# Side-chain substitutions in a minibinder against a Streptomyces RidA family protein

The starting design was an 86-residue helical minibinder that sat against loops of a RidA family protein from Streptomyces. All structures and binding outcomes here came from computation, not experiment.

Target sequence: MSDVKITVHSPEAPAAAGPYSHGVISRGTLFCSGQIALDPVSNLLLHASDVAGQVTQCLDNLNAVAASAGTDLREYGLRTTIYVANLDRDWPIVNEAYGRWFGDATPPARVTFGVAMLPLGASVEIDAYVAVPRST

Starting binder sequence: SDEKRREFIAKYRELNARFMAGEVDLEEYLEELQELLEDLARDNPELLDEVREAMEEMAENEDDIPKLIDDIVEFVRRVLKEAKGR

Computed backbone of the complex, before any changes:
């Protein structure tokens, strides 16, 4: 039972602002909480007028959680969900910044859709599932 | 020194939470932030001067709140790095 659900918290990701874990590992998969573009030190929303910057910060925050779980979003990402507050306006910017962040890595599976609003007025939120490789 | 840094970060996060909740306005926020930064920089006169000058400039330049927040975050990170000592 205890090996089925392992909670993950990263000191390098923004502190949780509610009743949730940064991530949960079960059976070789890390399930990440969604991230908005909070700065890990200040917990303030960064890039409020810069959608591409928000995408980058979301992915950096997710990758900090992945690193604390012994894995990596670029190499072991399985699936992402992208939530966009103004999808028709921002989708080209979001898509380009997202692609740039992964670079030459094989990207995870993905879904994207618009939402009515995001916490703190964020333009973008991203969550992820990440494979956790065996260290041996 | 690590204890002083941890105390600063805890107070900074608490101030930021009050600011995001609307419990302090921007002017009050900048005043409290300057006090925290000056305490962090107390033993480094050059850094203390930098803090005072930067905070004065930020208080005078309020036209773009999103950019101001980004600038504050970047500046505080720099002060945290430069305040390593003691």
């Amino acid at each position: 039972m205890s090996d089925v659900k392992i909670t993950v918290h990263s000191p390098e990701a923004p502190a949780a602002a509610g009743p949730y874990s940064h991530g949960v590992i079960s059976r070789g998969t890390l399930f990440c909480s969604g991230q908005i573009a909070l700065d890990p030190v200040s917990n303030l929303l960064l890039h409020a007028s810069d959608v591409a910057g928000q995408v980058t910060q979301c992915l950096d925050n997710l990758n900090a959680v992945a690193a604390s779980a012994g894995t990596d979003l670029r190499e072991y990402g399985l699936r992402t969900t992208i939530y966009v507050a103004n999808l028709d306006r921002d989708w080209p910017i979001v898509n380009e910044a997202y692609g740039r962040w992964f670079g030459d890595a094989t990207p995870p599976a993905r879904v994207t859709f618009g939402v009515a609003m995001l916490p703190l007025g964020a333009s973008v939120e991203i969550d992820a599932y990440v494979a956790v490789p065996r260290s041996t | 020194s690590d204890e002083k840094r941890r105390e600063f970060i805890a107070k900074y996060r608490e101030l930021n939470a009050r600011f995001m909740a609307g419990e302090v306005d921007l002017e009050e926020y900048l005043e409290e932030l300057q006090e925290l930064l000056e305490d962090l920089a107390r033993d480094n006169p050059e850094l203390l001067d930098e803090v005072r000058e930067a905070m004065e400039e930020m208080a005078e330049n309020e036209d773009d709140i999103p950019k101001l927040i980004d600038d504050i975050v970047e500046f505080v990170r720099r002060v945290l790095k430069e305040a390593k000592g003691r």

Binder helix 1 ran along the target's Pro40 to Leu44, while helix 4 reached target residues from Asp39 to Ala48. Each candidate carried binder substitutions made on the template, meaning the best design so far, and was compared with it.

## Arg13→Tyr + Asn16→Arg

In helix 1, Arg13 hydrogen-bonded to the target backbone at Pro40 and Val41. Asn16 did so at Ser42 and also touched target Leu44. With both replaced, computed binding went down sharply.

No reliable pose emerged. Losing the backbone bonds or crowding the loop with a long arginine could have been responsible.

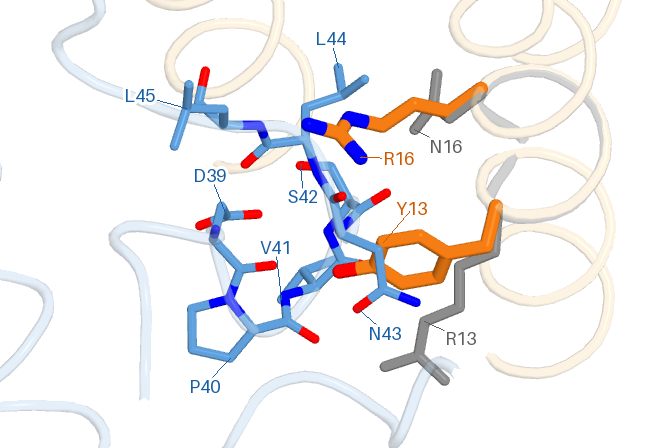
Arg13→Tyr + Asn16→Arg overlaid on the template's pose near target Asp39 to Leu45, with old side chains gray, new ones orange and target residues blue. Dashes in these pictures mark polar contacts in a single prediction; a bond that most other predictions lack is treated as absent in the text.

## Met20→Gln + Tyr29→Phe

Met20 in helix 1 rested on target Leu44, which Tyr29 in helix 2 only grazed. The modelled interaction got stronger, and this candidate became the template.

Gln20 kept the contact with target Leu44, reached Leu120 and hydrogen-bonded to the backbone of Asn43 and Leu45. Phe29 made no consistent contact, and binder Tyr12 left target Val41. Glutamine's amide can pair with exposed backbone as methionine cannot, a plausible source of the gain, though neither substitution was tested alone.

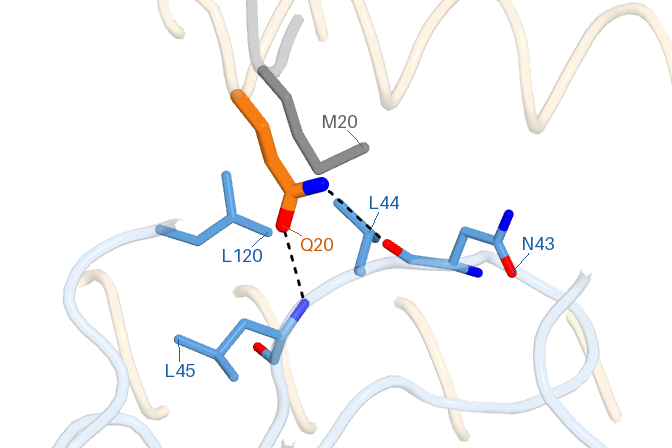
Met20→Gln with target Asn43, Leu44, Leu45 and Leu120.

## Ile9→Lys + Asn16→Ala

Ile9 in helix 1 now only brushed target Val41, while Asn16 still bonded to the Ser42 backbone and touched Leu44. This candidate outperformed the template in silico and replaced it, carrying all four substitutions forward.

Lys9 lay against target Val41, and Ala16 against Ser42 and Leu44. Binder Tyr12 gained contacts with target Val41 and Leu44, while Arg13 lost its backbone bonds but reached target Ala15. A compact alanine may have let the helix settle closer, with lysine's hydrocarbon stem adding packing.

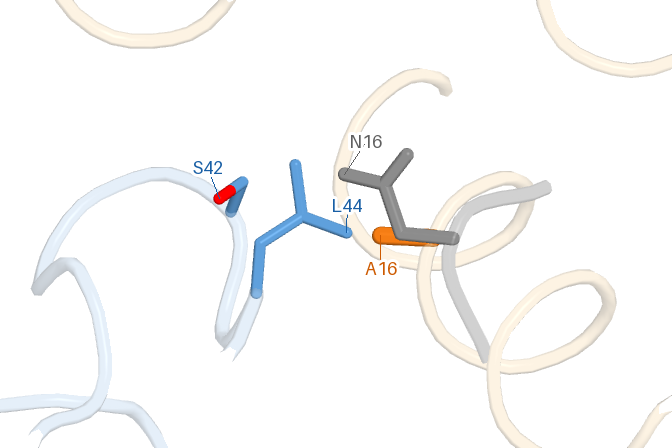
Asn16→Ala beside target Ser42 and Leu44.

## Arg13→Leu + Asp70→Gly

Arg13 lay across target Ala15, Ser42 and Asn43, and Asp70 in helix 4 hydrogen-bonded to the backbone of target His47. The modelled interaction became far weaker.

The binder had no dependable placement. Leucine lacks arginine's reach and polar tip, while glycine cannot supply aspartate's hydrogen bond and tends to loosen helices. Either might have mattered.

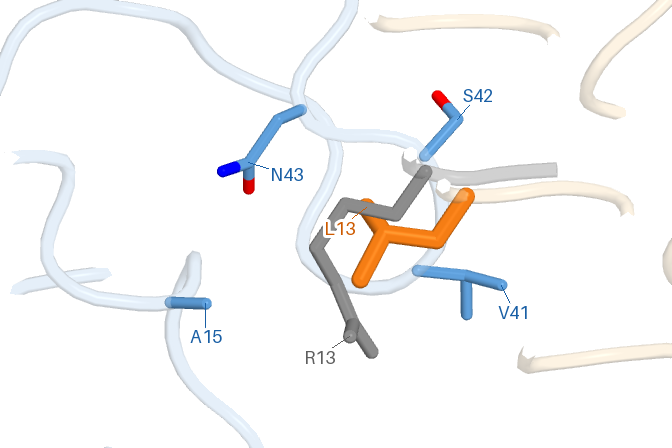
Arg13→Leu near target Ala15, Val41, Ser42 and Asn43.

## Phe19→Tyr + Pro66→Lys

Phe19 in helix 1 contacted target Leu44, and Pro66 in helix 4 met target Ala48. Computed binding went down.

Lys66 still reached target Ala48, but Tyr19 scarcely met Leu44. Binder Phe29, which touched that leucine in the current template, lost its contact. The added hydroxyl perhaps disturbed the nonpolar cluster around it.

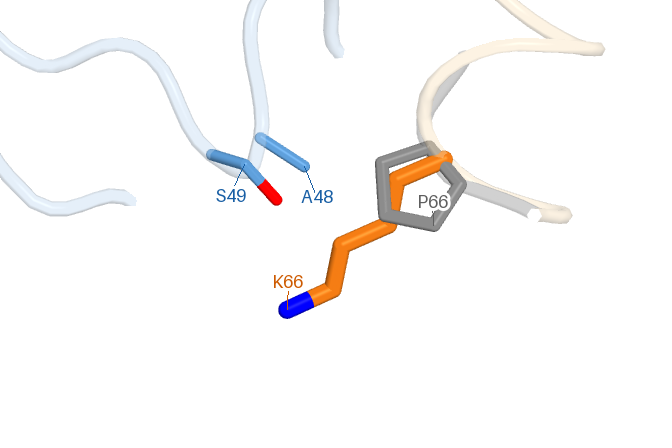
Pro66→Lys beside target Ala48 and Ser49.

## Ala16→Glu + Phe19→Leu

Ala16 sat against target Ser42 and Leu44, with Phe19 also on Leu44. The candidate underperformed badly in silico.

Its pose was too uncertain to show contacts. Glutamate probably brought bulk and charge into a tight spot, and leucine may have covered the target less well than an aromatic ring.

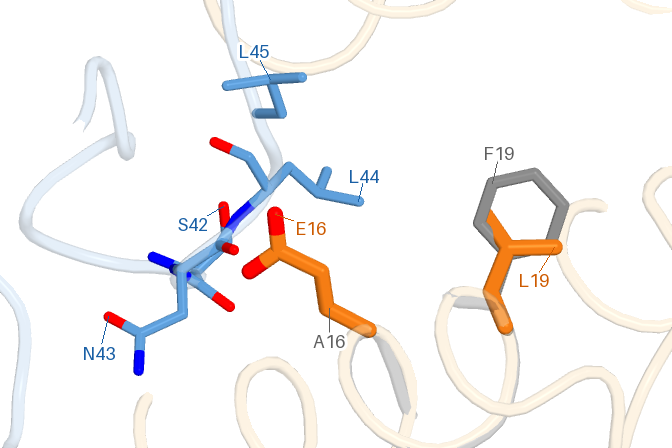
Ala16→Glu + Phe19→Leu overlaid on the template's pose near target Ser42 to Leu45.

## Phe29→Trp + Pro66→Leu

Phe29 touched target Leu44, and Pro66 touched target Ala48. Here computed binding fell steeply.

Both new residues kept those partners, but binder Tyr12 and Val73 lost target Leu44. Arg13 traded its contact with target Asn43 for a backbone bond to Val41. The larger side chains may have displaced their neighbors.

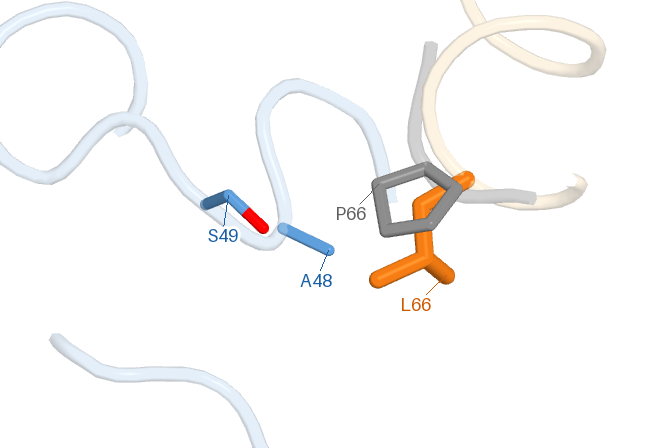
Pro66→Leu next to target Ala48 and Ser49.

## Arg13→His + Leu80→Met

Arg13 spanned target Ala15, Ser42 and Asn43, whereas Leu80 in helix 4 hardly reached target Val41. The modelled interaction got weaker.

His13 bonded to the target's Val41 backbone and, of arginine's partners, kept only Asn43. Met80 stayed peripheral. Binder Tyr12 and Phe29 lost target Leu44, and Gln20 lost Leu120. The new hydrogen bond apparently did not make up for the lost packing.

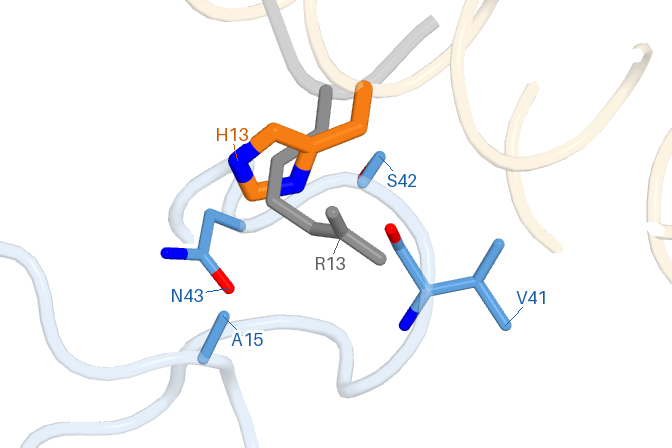
Arg13→His with target Ala15, Val41, Ser42 and Asn43.

## Gln20→Ala + Ile69→Leu

Gln20 bonded to the target backbone at Asn43 and Leu45 and touched Leu44 and Leu120. Ile69 in helix 4 also met target Leu44. In silico, this pair underperformed by a wide margin.

Neither new residue held a lasting contact, and binder Tyr12 lost target Leu44. Alanine has no amide for those bonds, and leucine's different branching may have fitted less well than isoleucine's.

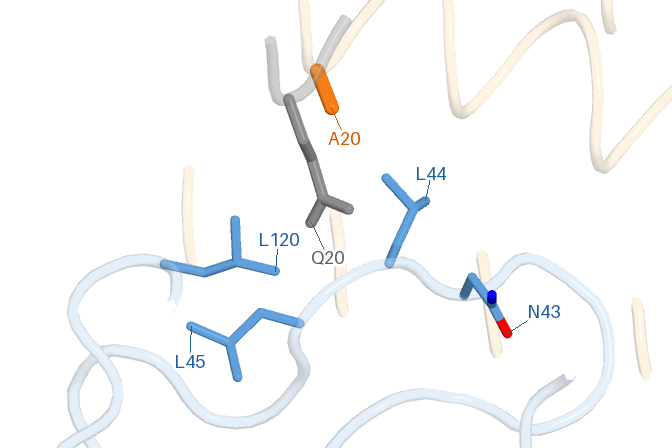
Gln20→Ala near target Asn43, Leu44, Leu45 and Leu120.

## Arg13→Tyr + Leu80→Lys

Arg13 covered target Ala15, Ser42 and Asn43, while Leu80 skimmed target Val41. Computed binding dropped a long way.

Tyr13 and Lys80 reproduced those contacts, so the local picture did not explain the result. Elsewhere, binder Tyr12 and Phe29 lost target Leu44 and Gln20 lost Leu120, as in the histidine candidate. This hinted at a shift of the binder along the loop.

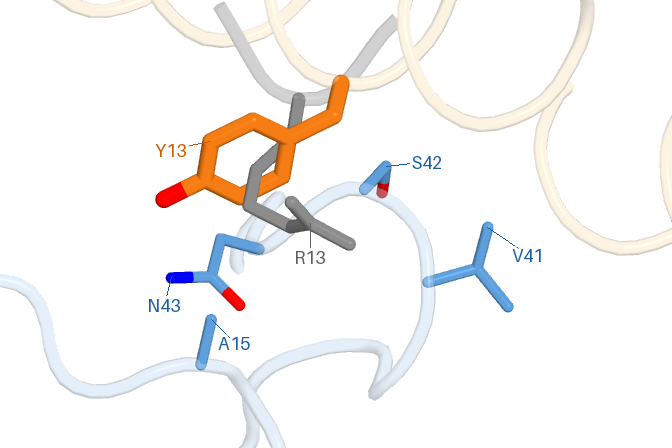
Arg13→Tyr beside target Ala15, Val41, Ser42 and Asn43.

## Arg13→Glu + Val73→Ala

Arg13 rested on target Ala15, Ser42 and Asn43, and Val73 in helix 4 on target Asp39, Leu44 and Leu46. The result was a much weaker modelled interaction.

Glu13 only grazed the target, and Ala73 kept Leu46 alone. Binder Tyr12 and Gln20 lost target Leu44, and Gln20 also lost its Asn43 bond. Shortening both side chains probably thinned the packing too much for new contacts from Asp70 and Leu80 to compensate.

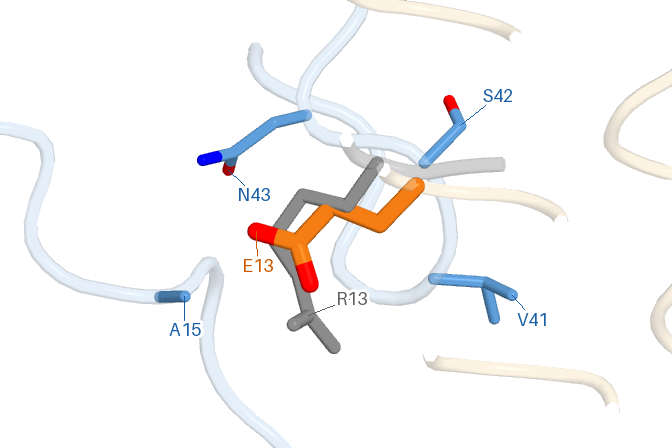
Arg13→Glu near target Ala15, Val41, Ser42 and Asn43.

## Phe29→Tyr + Ile69→Glu

Phe29 and Ile69 approached target Leu44 from different helices. This candidate heavily underperformed in silico.

No trustworthy pose was found. Tyr29 had been compatible with a pose in the starting design, so the likelier cause was glutamate's charge against a hydrophobic side chain.

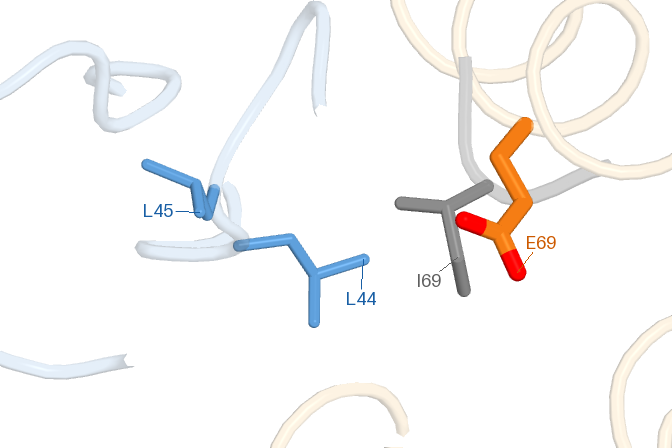
Ile69→Glu by target Leu44 and Leu45.

## Ala16→Arg + Arg77→Pro

Ala16 touched target Ser42 and Leu44, and Arg77 in helix 4 formed a salt bridge with target Asp39. Computed binding went down severely.

The prediction gave no settled pose. Arginine probably crowded position 16, while proline could not form the salt bridge and may have kinked the helix.

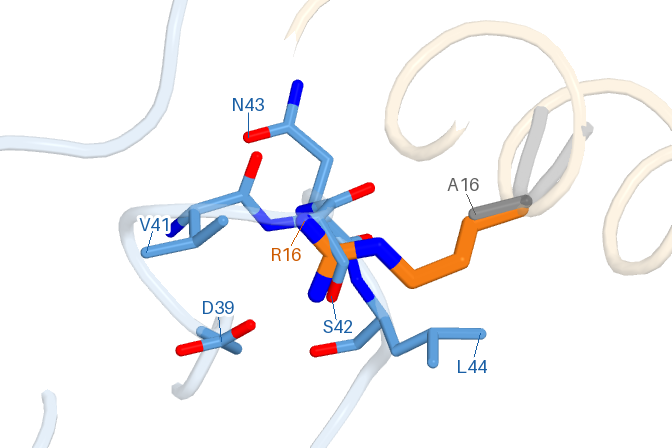
Ala16→Arg overlaid on the template's pose near target Asp39 and Val41 to Leu44.

## Ala16→Met + Ile69→Met

Ala16 and Ile69 both contacted target Leu44, with Ala16 also on Ser42. The modelled interaction weakened greatly.

The methionines kept these contacts, and binder Arg13 and Arg77 gained hydrogen bonds to target Val41 and Gln57, respectively. However, Tyr12 lost target Leu44, Arg13 lost Ala15, and Gln20 lost its Asn43 bond. The longer chains may have pushed helix 1 out of position.

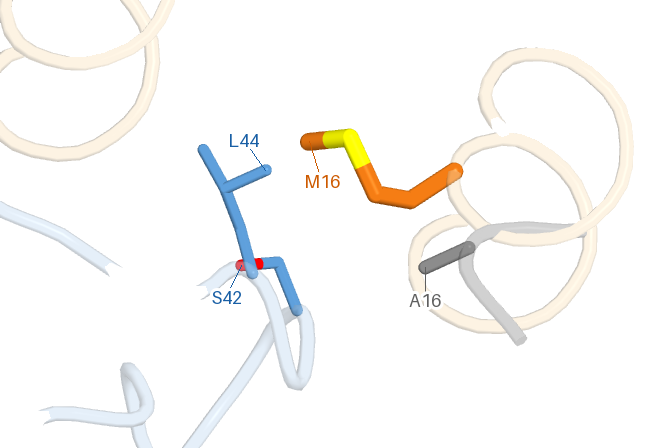
Ala16→Met against target Ser42 and Leu44.

## Tyr12→Val + Phe29→Ala

Tyr12 in helix 1 covered target Val41, Ser42 and Leu44, and Phe29 also met Leu44. The candidate fell far below the template in computed binding.

Val12 kept only target Val41 and Ser42, and Ala29 had no stable contact. Binder Gln20 lost both backbone bonds and target Leu120, suggesting that one or both rings had helped hold the loop within its reach.

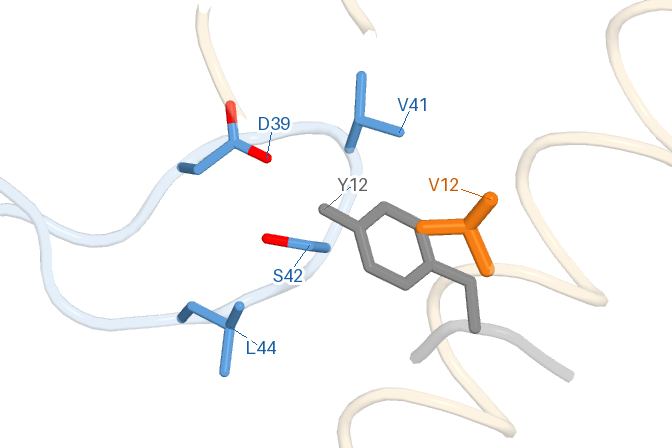
Tyr12→Val with target Asp39, Val41, Ser42 and Leu44.

## Ala16→Gly + Ile69→Glu

Ala16 lay on target Ser42 and Leu44, and Ile69 on Leu44. Once they were replaced, the modelled interaction was far weaker.

There was no credible pose. Glycine removed a packing methyl group and may have loosened the helix, but Glu69 had already appeared in a candidate without a pose and could have sufficed.

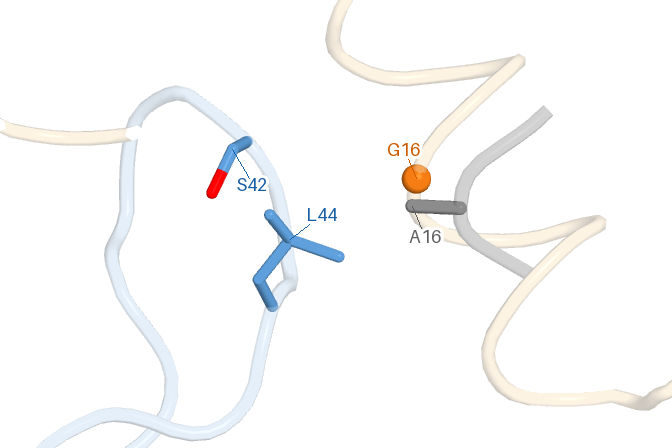
Ala16→Gly beside target Ser42 and Leu44.

## The final design

The best design carried Ile9→Lys + Asn16→Ala + Met20→Gln + Tyr29→Phe. It outperformed the starting design in silico, and its interface was predicted with confidence.

Final binder sequence: SDEKRREFKAKYRELAARFQAGEVDLEEFLEELQELLEDLARDNPELLDEVREAMEEMAENEDDIPKLIDDIVEFVRRVLKEAKGR

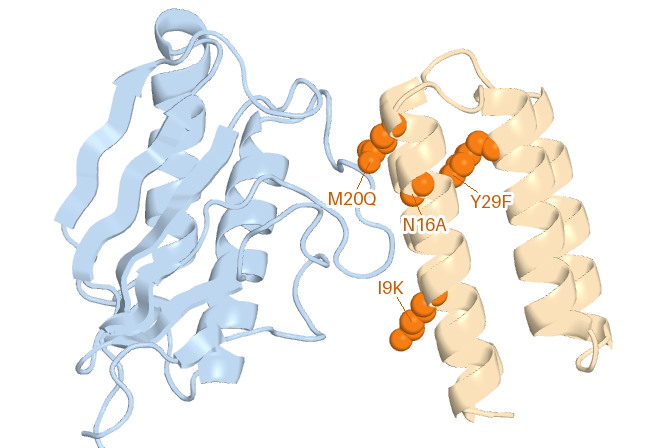
The whole final complex, with the target pale blue, the binder pale orange and side chains that differ from the start as orange spheres.

## What this target wants from a binder

The predictions favored enclosing target Leu44 with aromatic rings at binder positions 12, 19 and 29, branched nonpolar Ile69 and Val73, and a compact alanine at 16. Around this cluster they favored Gln20 and Asp70 bonding to the target backbone, and Arg77 pairing with target Asp39. Long Lys9 and Arg13 side chains lay along the target's loops, and Pro66 met target Ala48.

The predictions argued against bulk or charge at binder position 16, charge at 69, trimming the side chains around target Leu44, and replacing Arg13. Because substitutions came in pairs, these single-position preferences remain inferences. Overall, the models favored keeping close packing on target Leu44 together with Gln20's backbone bonds over gaining hydrogen bonds elsewhere.